Mutations in a nanobody against a tRNA deaminase

The target was tRNA(adenine(34)) deaminase from Alphaproteobacteria: MKDHPDQPTAAETAVMNDLIDRARAEADTGGKAGIAAAVMRGDILLARGMNEVHLDHDPTRHAEIVALSAATRALKDPSLDGCTLLTTLQPCEMCLAAMRFAGIARVIYAAGRPDVPTDKYFAFPGLNIPDFREADHKDFTAIGGLCDHRILDIYAAKDD

The starting nanobody, numbered sequentially like the target, was: QVQLQESGGGLVQPGGSLRLSCAASGGTIGSYAMSWVRQAPGEGREWVSSISYDGKGTFYADSVKGRFTIARDNVKNTLYLLMDSLKSDDTAVYYCAKQDITEEFLNLPHWGQGTQVTVSS

Predicted structure:
């Protein structure tokens, strides 16, 4: 991975910590682990999203999808080329595809797939970020583990 | 607390040019990304352009790409928007905004009075 020496910026780190705070607050009040995401262009926060699956009864309303939709509406543009997706949990297969349709080639996440119950959060256990990077034929940047120590405990399996 | 004052708007014919300025006082903008947004009559706010704190990253809405140029002068504590090839669809009040790191740029709590740009034959 010598071709991608990128590291999170100070602004991206600050936004990730804010997303973690929001995800934890939702877990404290709602009983389900919260997931939060954001779309940034450079140091500008375009939009945030929280998981809305059970609020909207829509299995596609993952935090990443909510954030992508809000960002394209804020820009009045279906393209998010040059943007970065931030999320508290590694994006699933649906969200990886959605960000690529929007033109995003850089994602930063906190908790990674190896540290969470895979069947709870991922629909295709045989697919992971390296498979998407290989299929993309381009430099697809994925940076995991940012501030993950602050959030991993809420994604552990709950007794329900 | 940083105060932002936009200026440089006016009436211009289609194809014309304007240079907007955003002067900051009460604090520096040099550590922050900055944005221009606009609001046409009866419409919501629309993002126009953004620039990183050091000026090296510039971003534009598709509707203005190639016609507008964002710039900053951190010594003068001022943000600029150079607008060329203006169209009637560019008619709006233009606002500048300082990006607080964790606030969504369209939801910042305070916008200045703005500067009116009117493109009319």

All complexes were modelled and all outcomes predicted from them, with nothing measured.

The first mutant, F59H in CDR2, ranked lower than the starting design, which served as the reference until a mutant outranked it. F59 had rested against target R41 and G42. The histidine mutant could not be placed reliably, so it is only an inference that this spot preferred a larger, less polar ring.

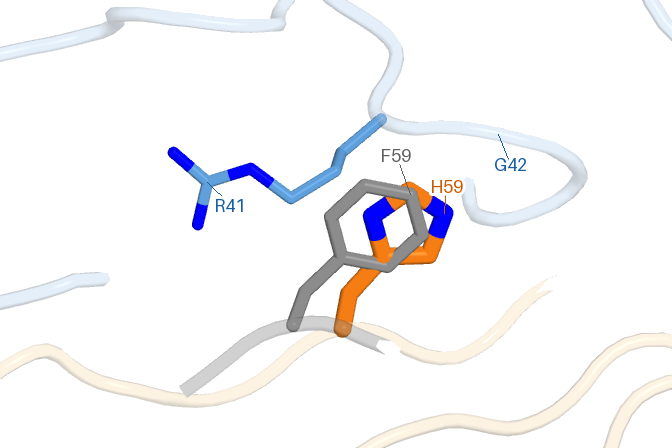
F59H beside target R41 and G42, with the old side chain in gray, the new one in orange and target residues in blue. Each close-up shows one of several predicted models, with close polar atoms joined by dashes; the description keeps to bonds found in a majority of the models.

T102L in CDR3 was predicted to be tolerated, ranking about level with the reference, and was not kept. T102 had contacted target D18 and made a backbone hydrogen bond to target R48. Such a bond could survive a change of side chain, although the mutant's pose was too uncertain to confirm this.

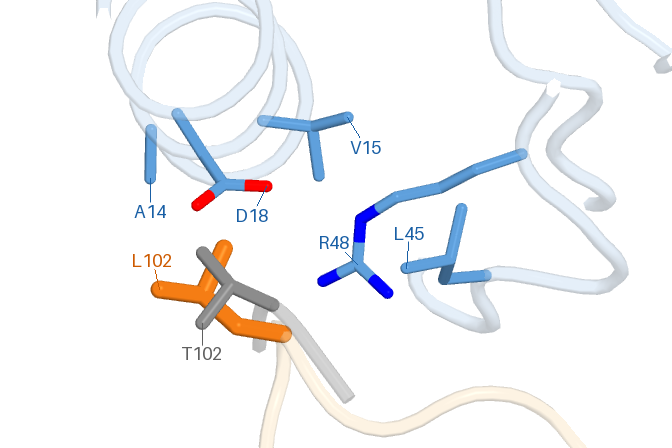
T102L with target A14, V15, D18, L45 and R48.

S35Y in CDR1 was predicted to be damaging. The serine had only grazed target I44, and the mutant gave no dependable pose. A tyrosine may have been too bulky for this position at the base of the loops.

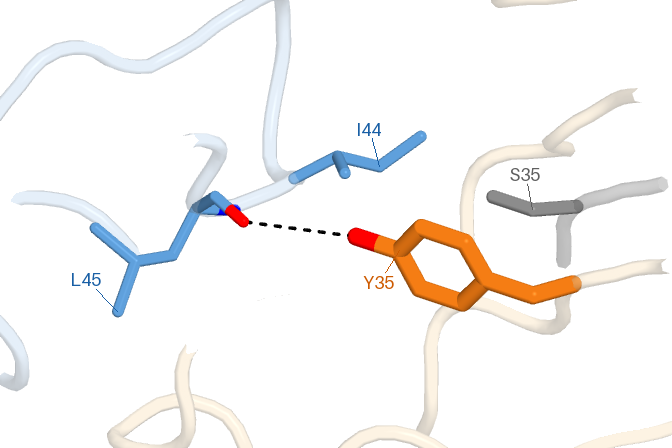
S35Y near target I44 and L45.

The triple mutant S35G/I101E/E104D ranked lower. In the reference, S35 lay at the edge of target I44, I101 contacted target A11, and E104 ran along target L45, A47 and R48, hydrogen bonding to the R48 backbone. A new charge at 101 or a shorter reach at 104 could have hurt, but with simultaneous mutations and an uncertain pose, none could be blamed individually.

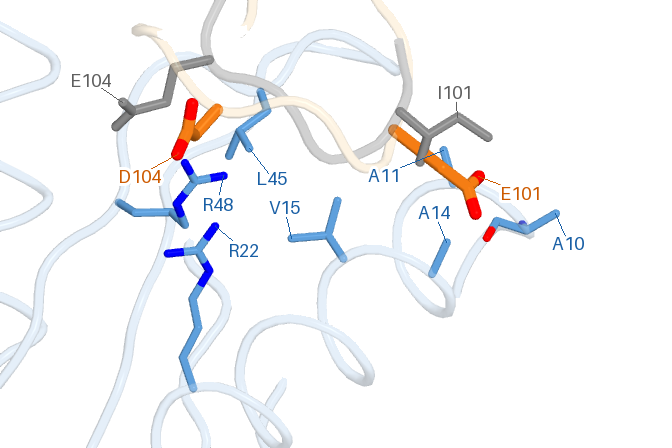
E104D and I101E, laid onto the reference pose, with target residues including A11, A14, L45 and R48.

A33S in CDR1 also ranked lower. The alanine had been in marginal contact with target D43 and I44. An added hydroxyl might be poorly accommodated beside the nonpolar isoleucine, but no reliable pose was available to check that.

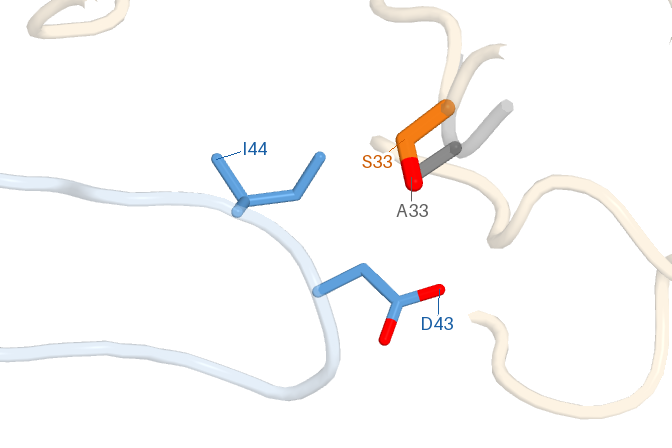
A33S beside target D43 and I44.

S50E in CDR2 was predicted to be damaging. The small serine had sat against target I44. Although the mutant's placement was unresolved, glutamate would presumably have brought both bulk and a charge that is costly to bury onto a hydrophobic side chain.

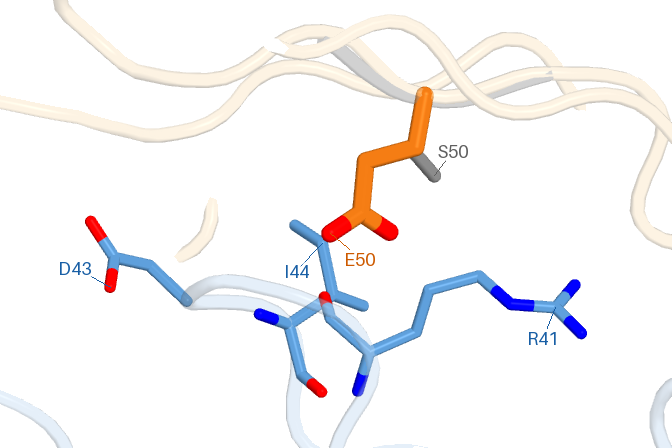
S50E, laid onto the reference pose, with target R41, D43 and I44.

L106V in CDR3 ranked below the reference. L106 had leaned on A74 in a target helix. Valine is also hydrophobic but shorter, and perhaps could not reach the alanine, though the model did not settle where it lay.

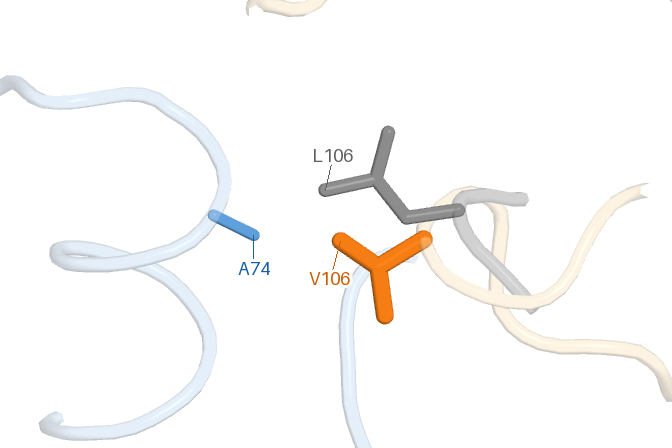
L106V next to target A74.

S50N ranked lower, leaving the starting design as the reference. Without a trustworthy pose, the fate of the contact with target I44 was unknown. Since neutral asparagine and charged glutamate both lost to serine, size seemed a likelier common cause than charge.

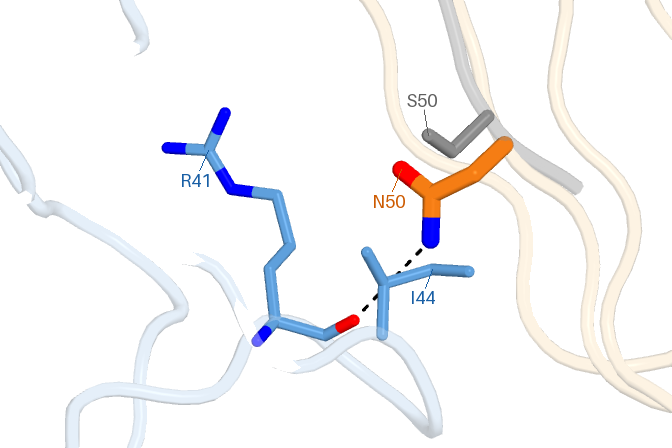
S50N with target R41 and I44.

F105I in CDR3 was predicted to be advantageous and became the reference. F105 had contacted target I44, L46, A74 and L75, with a main-chain hydrogen bond to the backbone of target L45. Isoleucine kept that bond and the strand contacts with I44 and L46, but gave up the helical pair. Elsewhere, binder E43 gained a salt bridge to target K76. Beta-branched residues favor an extended backbone, so isoleucine may have suited pairing with the target strand despite covering less surface.

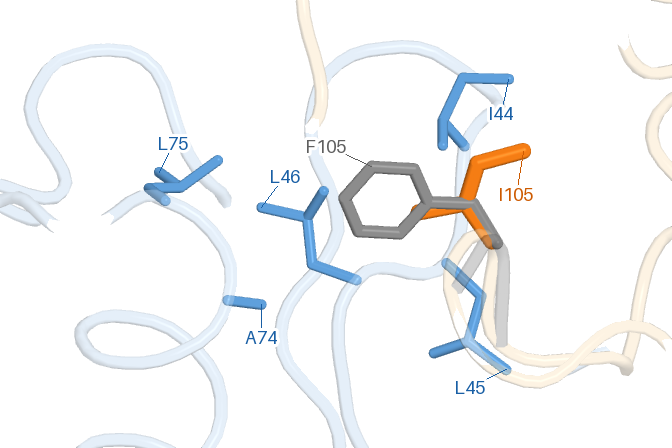
F105I among target I44, L45, L46, A74 and L75.

Adding I101P gave a mutant that ranked higher and was carried forward. In the reference, I101 touched target A11 and A14. Proline retained only A11, while neighboring binder T102 picked up A14. The contacts were mostly redistributed, so the benefit may have come from proline restraining CDR3.

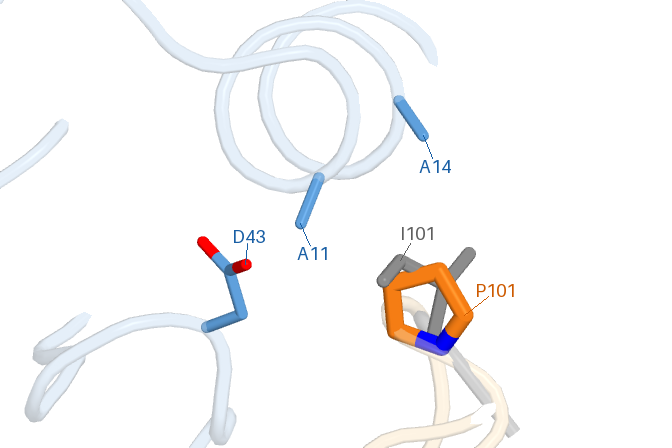
I101P with target A11, A14 and D43.

E104T was predicted to be damaging on this background and was set aside. Threonine still met target L45 and A47, but lost the glutamate's packing against target R48 and its hydrogen bond to that residue's backbone. Binder framework residue W47 also parted from target R41. The shorter side chain apparently fell short of R48 in this pose.

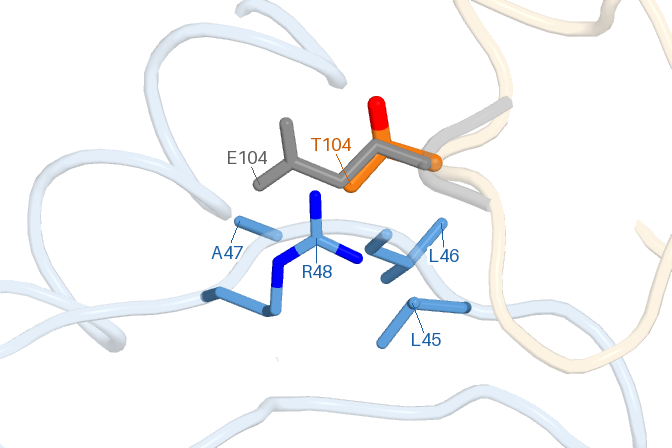
E104T alongside target L45, L46, A47 and R48.

K56R in CDR2 was predicted to be tolerated, and the reference stayed unchanged. Neither lysine nor arginine made a persistent contact with the target, consistent with little effect from exchanging one positive side chain for another.

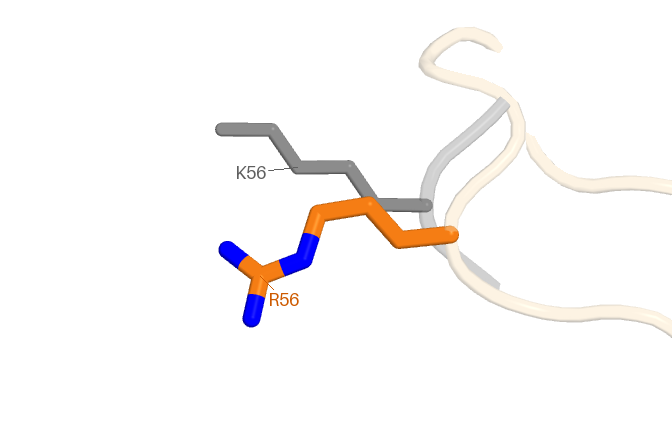
K56R, with no target residue close enough to be drawn.

Y53S/G57Y/P101R ranked higher and became the reference. Neither Y53 nor G57 had engaged the target steadily. Now S53 hydrogen bonded to target D43 through both backbone and side chain, and Y57 lay against target R41 and G42. R101 kept the proline's contact with target A11 and added A14.

The surroundings shifted too. Binder A33 settled against target D43 and I44, and binder S52 against I44, while binder D62 no longer sat near the like charge of target D77. Contacts from binder W47 to target R41 and binder F59 to target G42 were lost. Together these changes suggested a closer fit around the target's G42–D43 turn, though no single mutation could be given the credit.

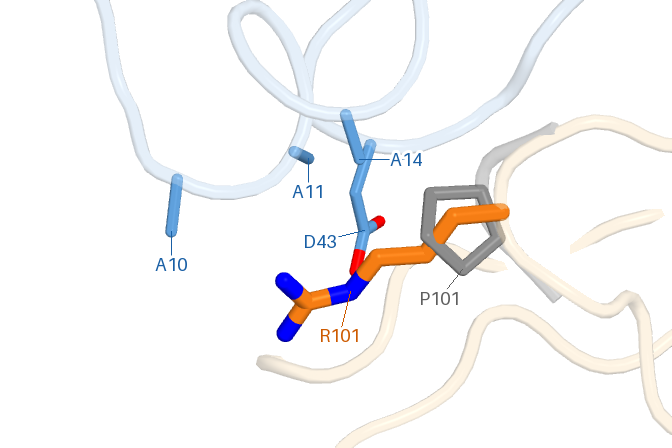
P101R with target A10, A11, A14 and D43.

E104T, made on this new reference, ranked higher and was kept. The glutamate had contacted target L45, A47 and R48, with both a salt bridge to R48 and a hydrogen bond to its backbone. Threonine gave up those polar bonds but lay along the whole stretch of target L45, L46, A47 and R48, while binder R101 lost target A11. The same mutation had thus gone opposite ways on different backgrounds. Plausibly the intervening triple mutation had seated the binder so that a short side chain could now reach L46 and R48.

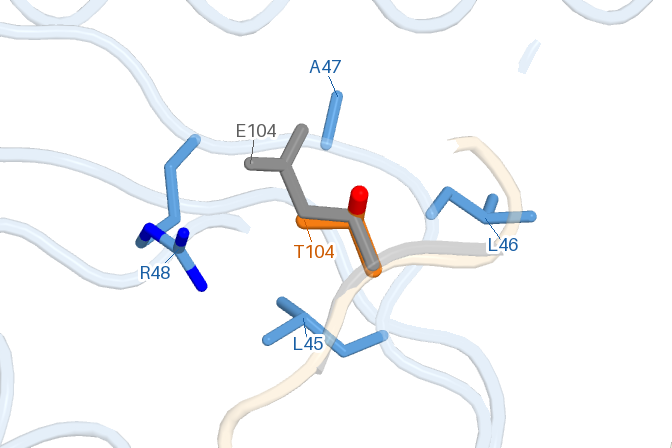
E104T against target L45, L46, A47 and R48.

A33G was predicted to be severely damaging. Alanine had been nestled against target D43 and I44, which glycine hardly reached. Binder S52 also lost target I44, and binder I105 lost target L46. The methyl group seemed to support the seating of the other loops, and glycine's flexibility may have added to the cost.

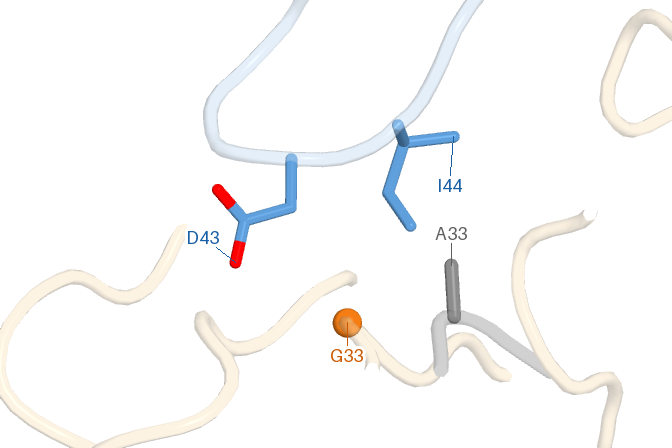
A33G beside target D43 and I44.

A33N ranked far lower as well. Despite being larger than alanine, asparagine only brushed target D43 and I44. Binder S53 lost its hydrogen bonds to D43, and binder Y57 came away from target R41. Taken with the serine and glycine mutants, this suggested a snug site suited to a small nonpolar side chain.

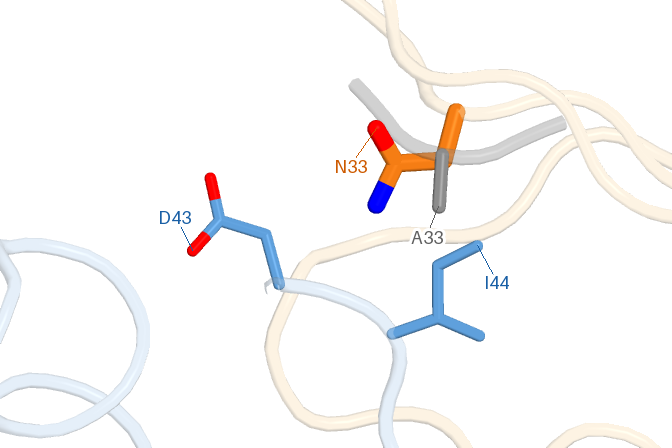
A33N beside target D43 and I44.

E103W in CDR3 was predicted to be tolerated, with no clear change in rank, and was not adopted. Glutamate and tryptophan alike only skimmed target L45 and R48, which probably explained why so large a change in size and charge mattered so little.

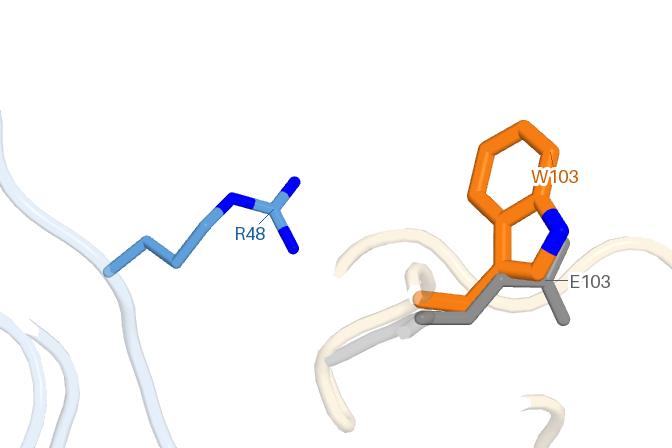
E103W near target R48.

The best design overall carried Y53S/G57Y/I101R/E104T/F105I relative to the start. It ranked far higher than the starting nanobody, and its interface was predicted with confidence.

Its sequence was: QVQLQESGGGLVQPGGSLRLSCAASGGTIGSYAMSWVRQAPGEGREWVSSISSDGKYTFYADSVKGRFTIARDNVKNTLYLLMDSLKSDDTAVYYCAKQDRTETILNLPHWGQGTQVTVSS

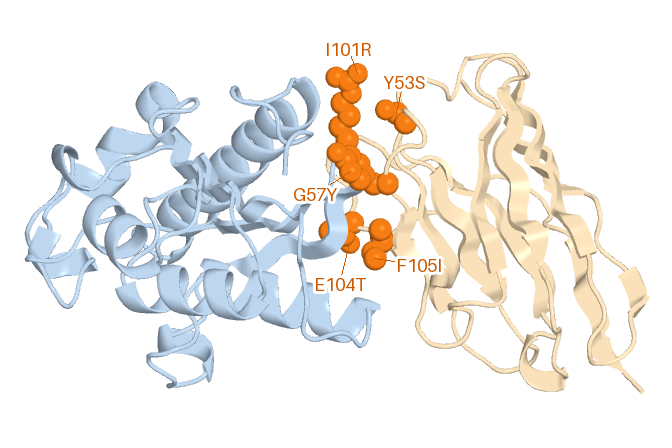
The whole final complex, with the target in pale blue, the binder in pale orange and side chains that differ from the start as orange spheres.

The predictions favored a binder that laid CDR3 along the target strand from I44 to R48. Backbone hydrogen bonds from binder 102 to target R48 and binder 105 to target L45 held this arrangement, joined by a bond from binder Q99 to the L45 backbone. Compact beta-branched side chains suited it: isoleucine at 105, and threonine at 104 only once Y53S/G57Y/P101R was present. On the flanking target helices, binder R101 met A14, T102 met D18, L106 met A74 and W47 met L75. Position 101 accepted side chains as different as proline and arginine, whereas 106 preferred leucine to the shorter valine.

Around target R41 to I44, the models favored small binder residues at close quarters, with alanine at 33, serines at 50 and 52, and a serine at 53 hydrogen bonding to target D43. Aromatic rings lay beside them, binder Y57 on target R41 and G42 and binder F59 on target R41, I44, L46 and L75. At the edge, binder D62 contacted target K76 and binder K65 formed a salt bridge with target D77. The predictions argued most strongly against replacing binder A33, and also against larger polar residues at 50, tyrosine at 35 and histidine at 59, while the substitutions tried at 56, 102 and 103 made little difference.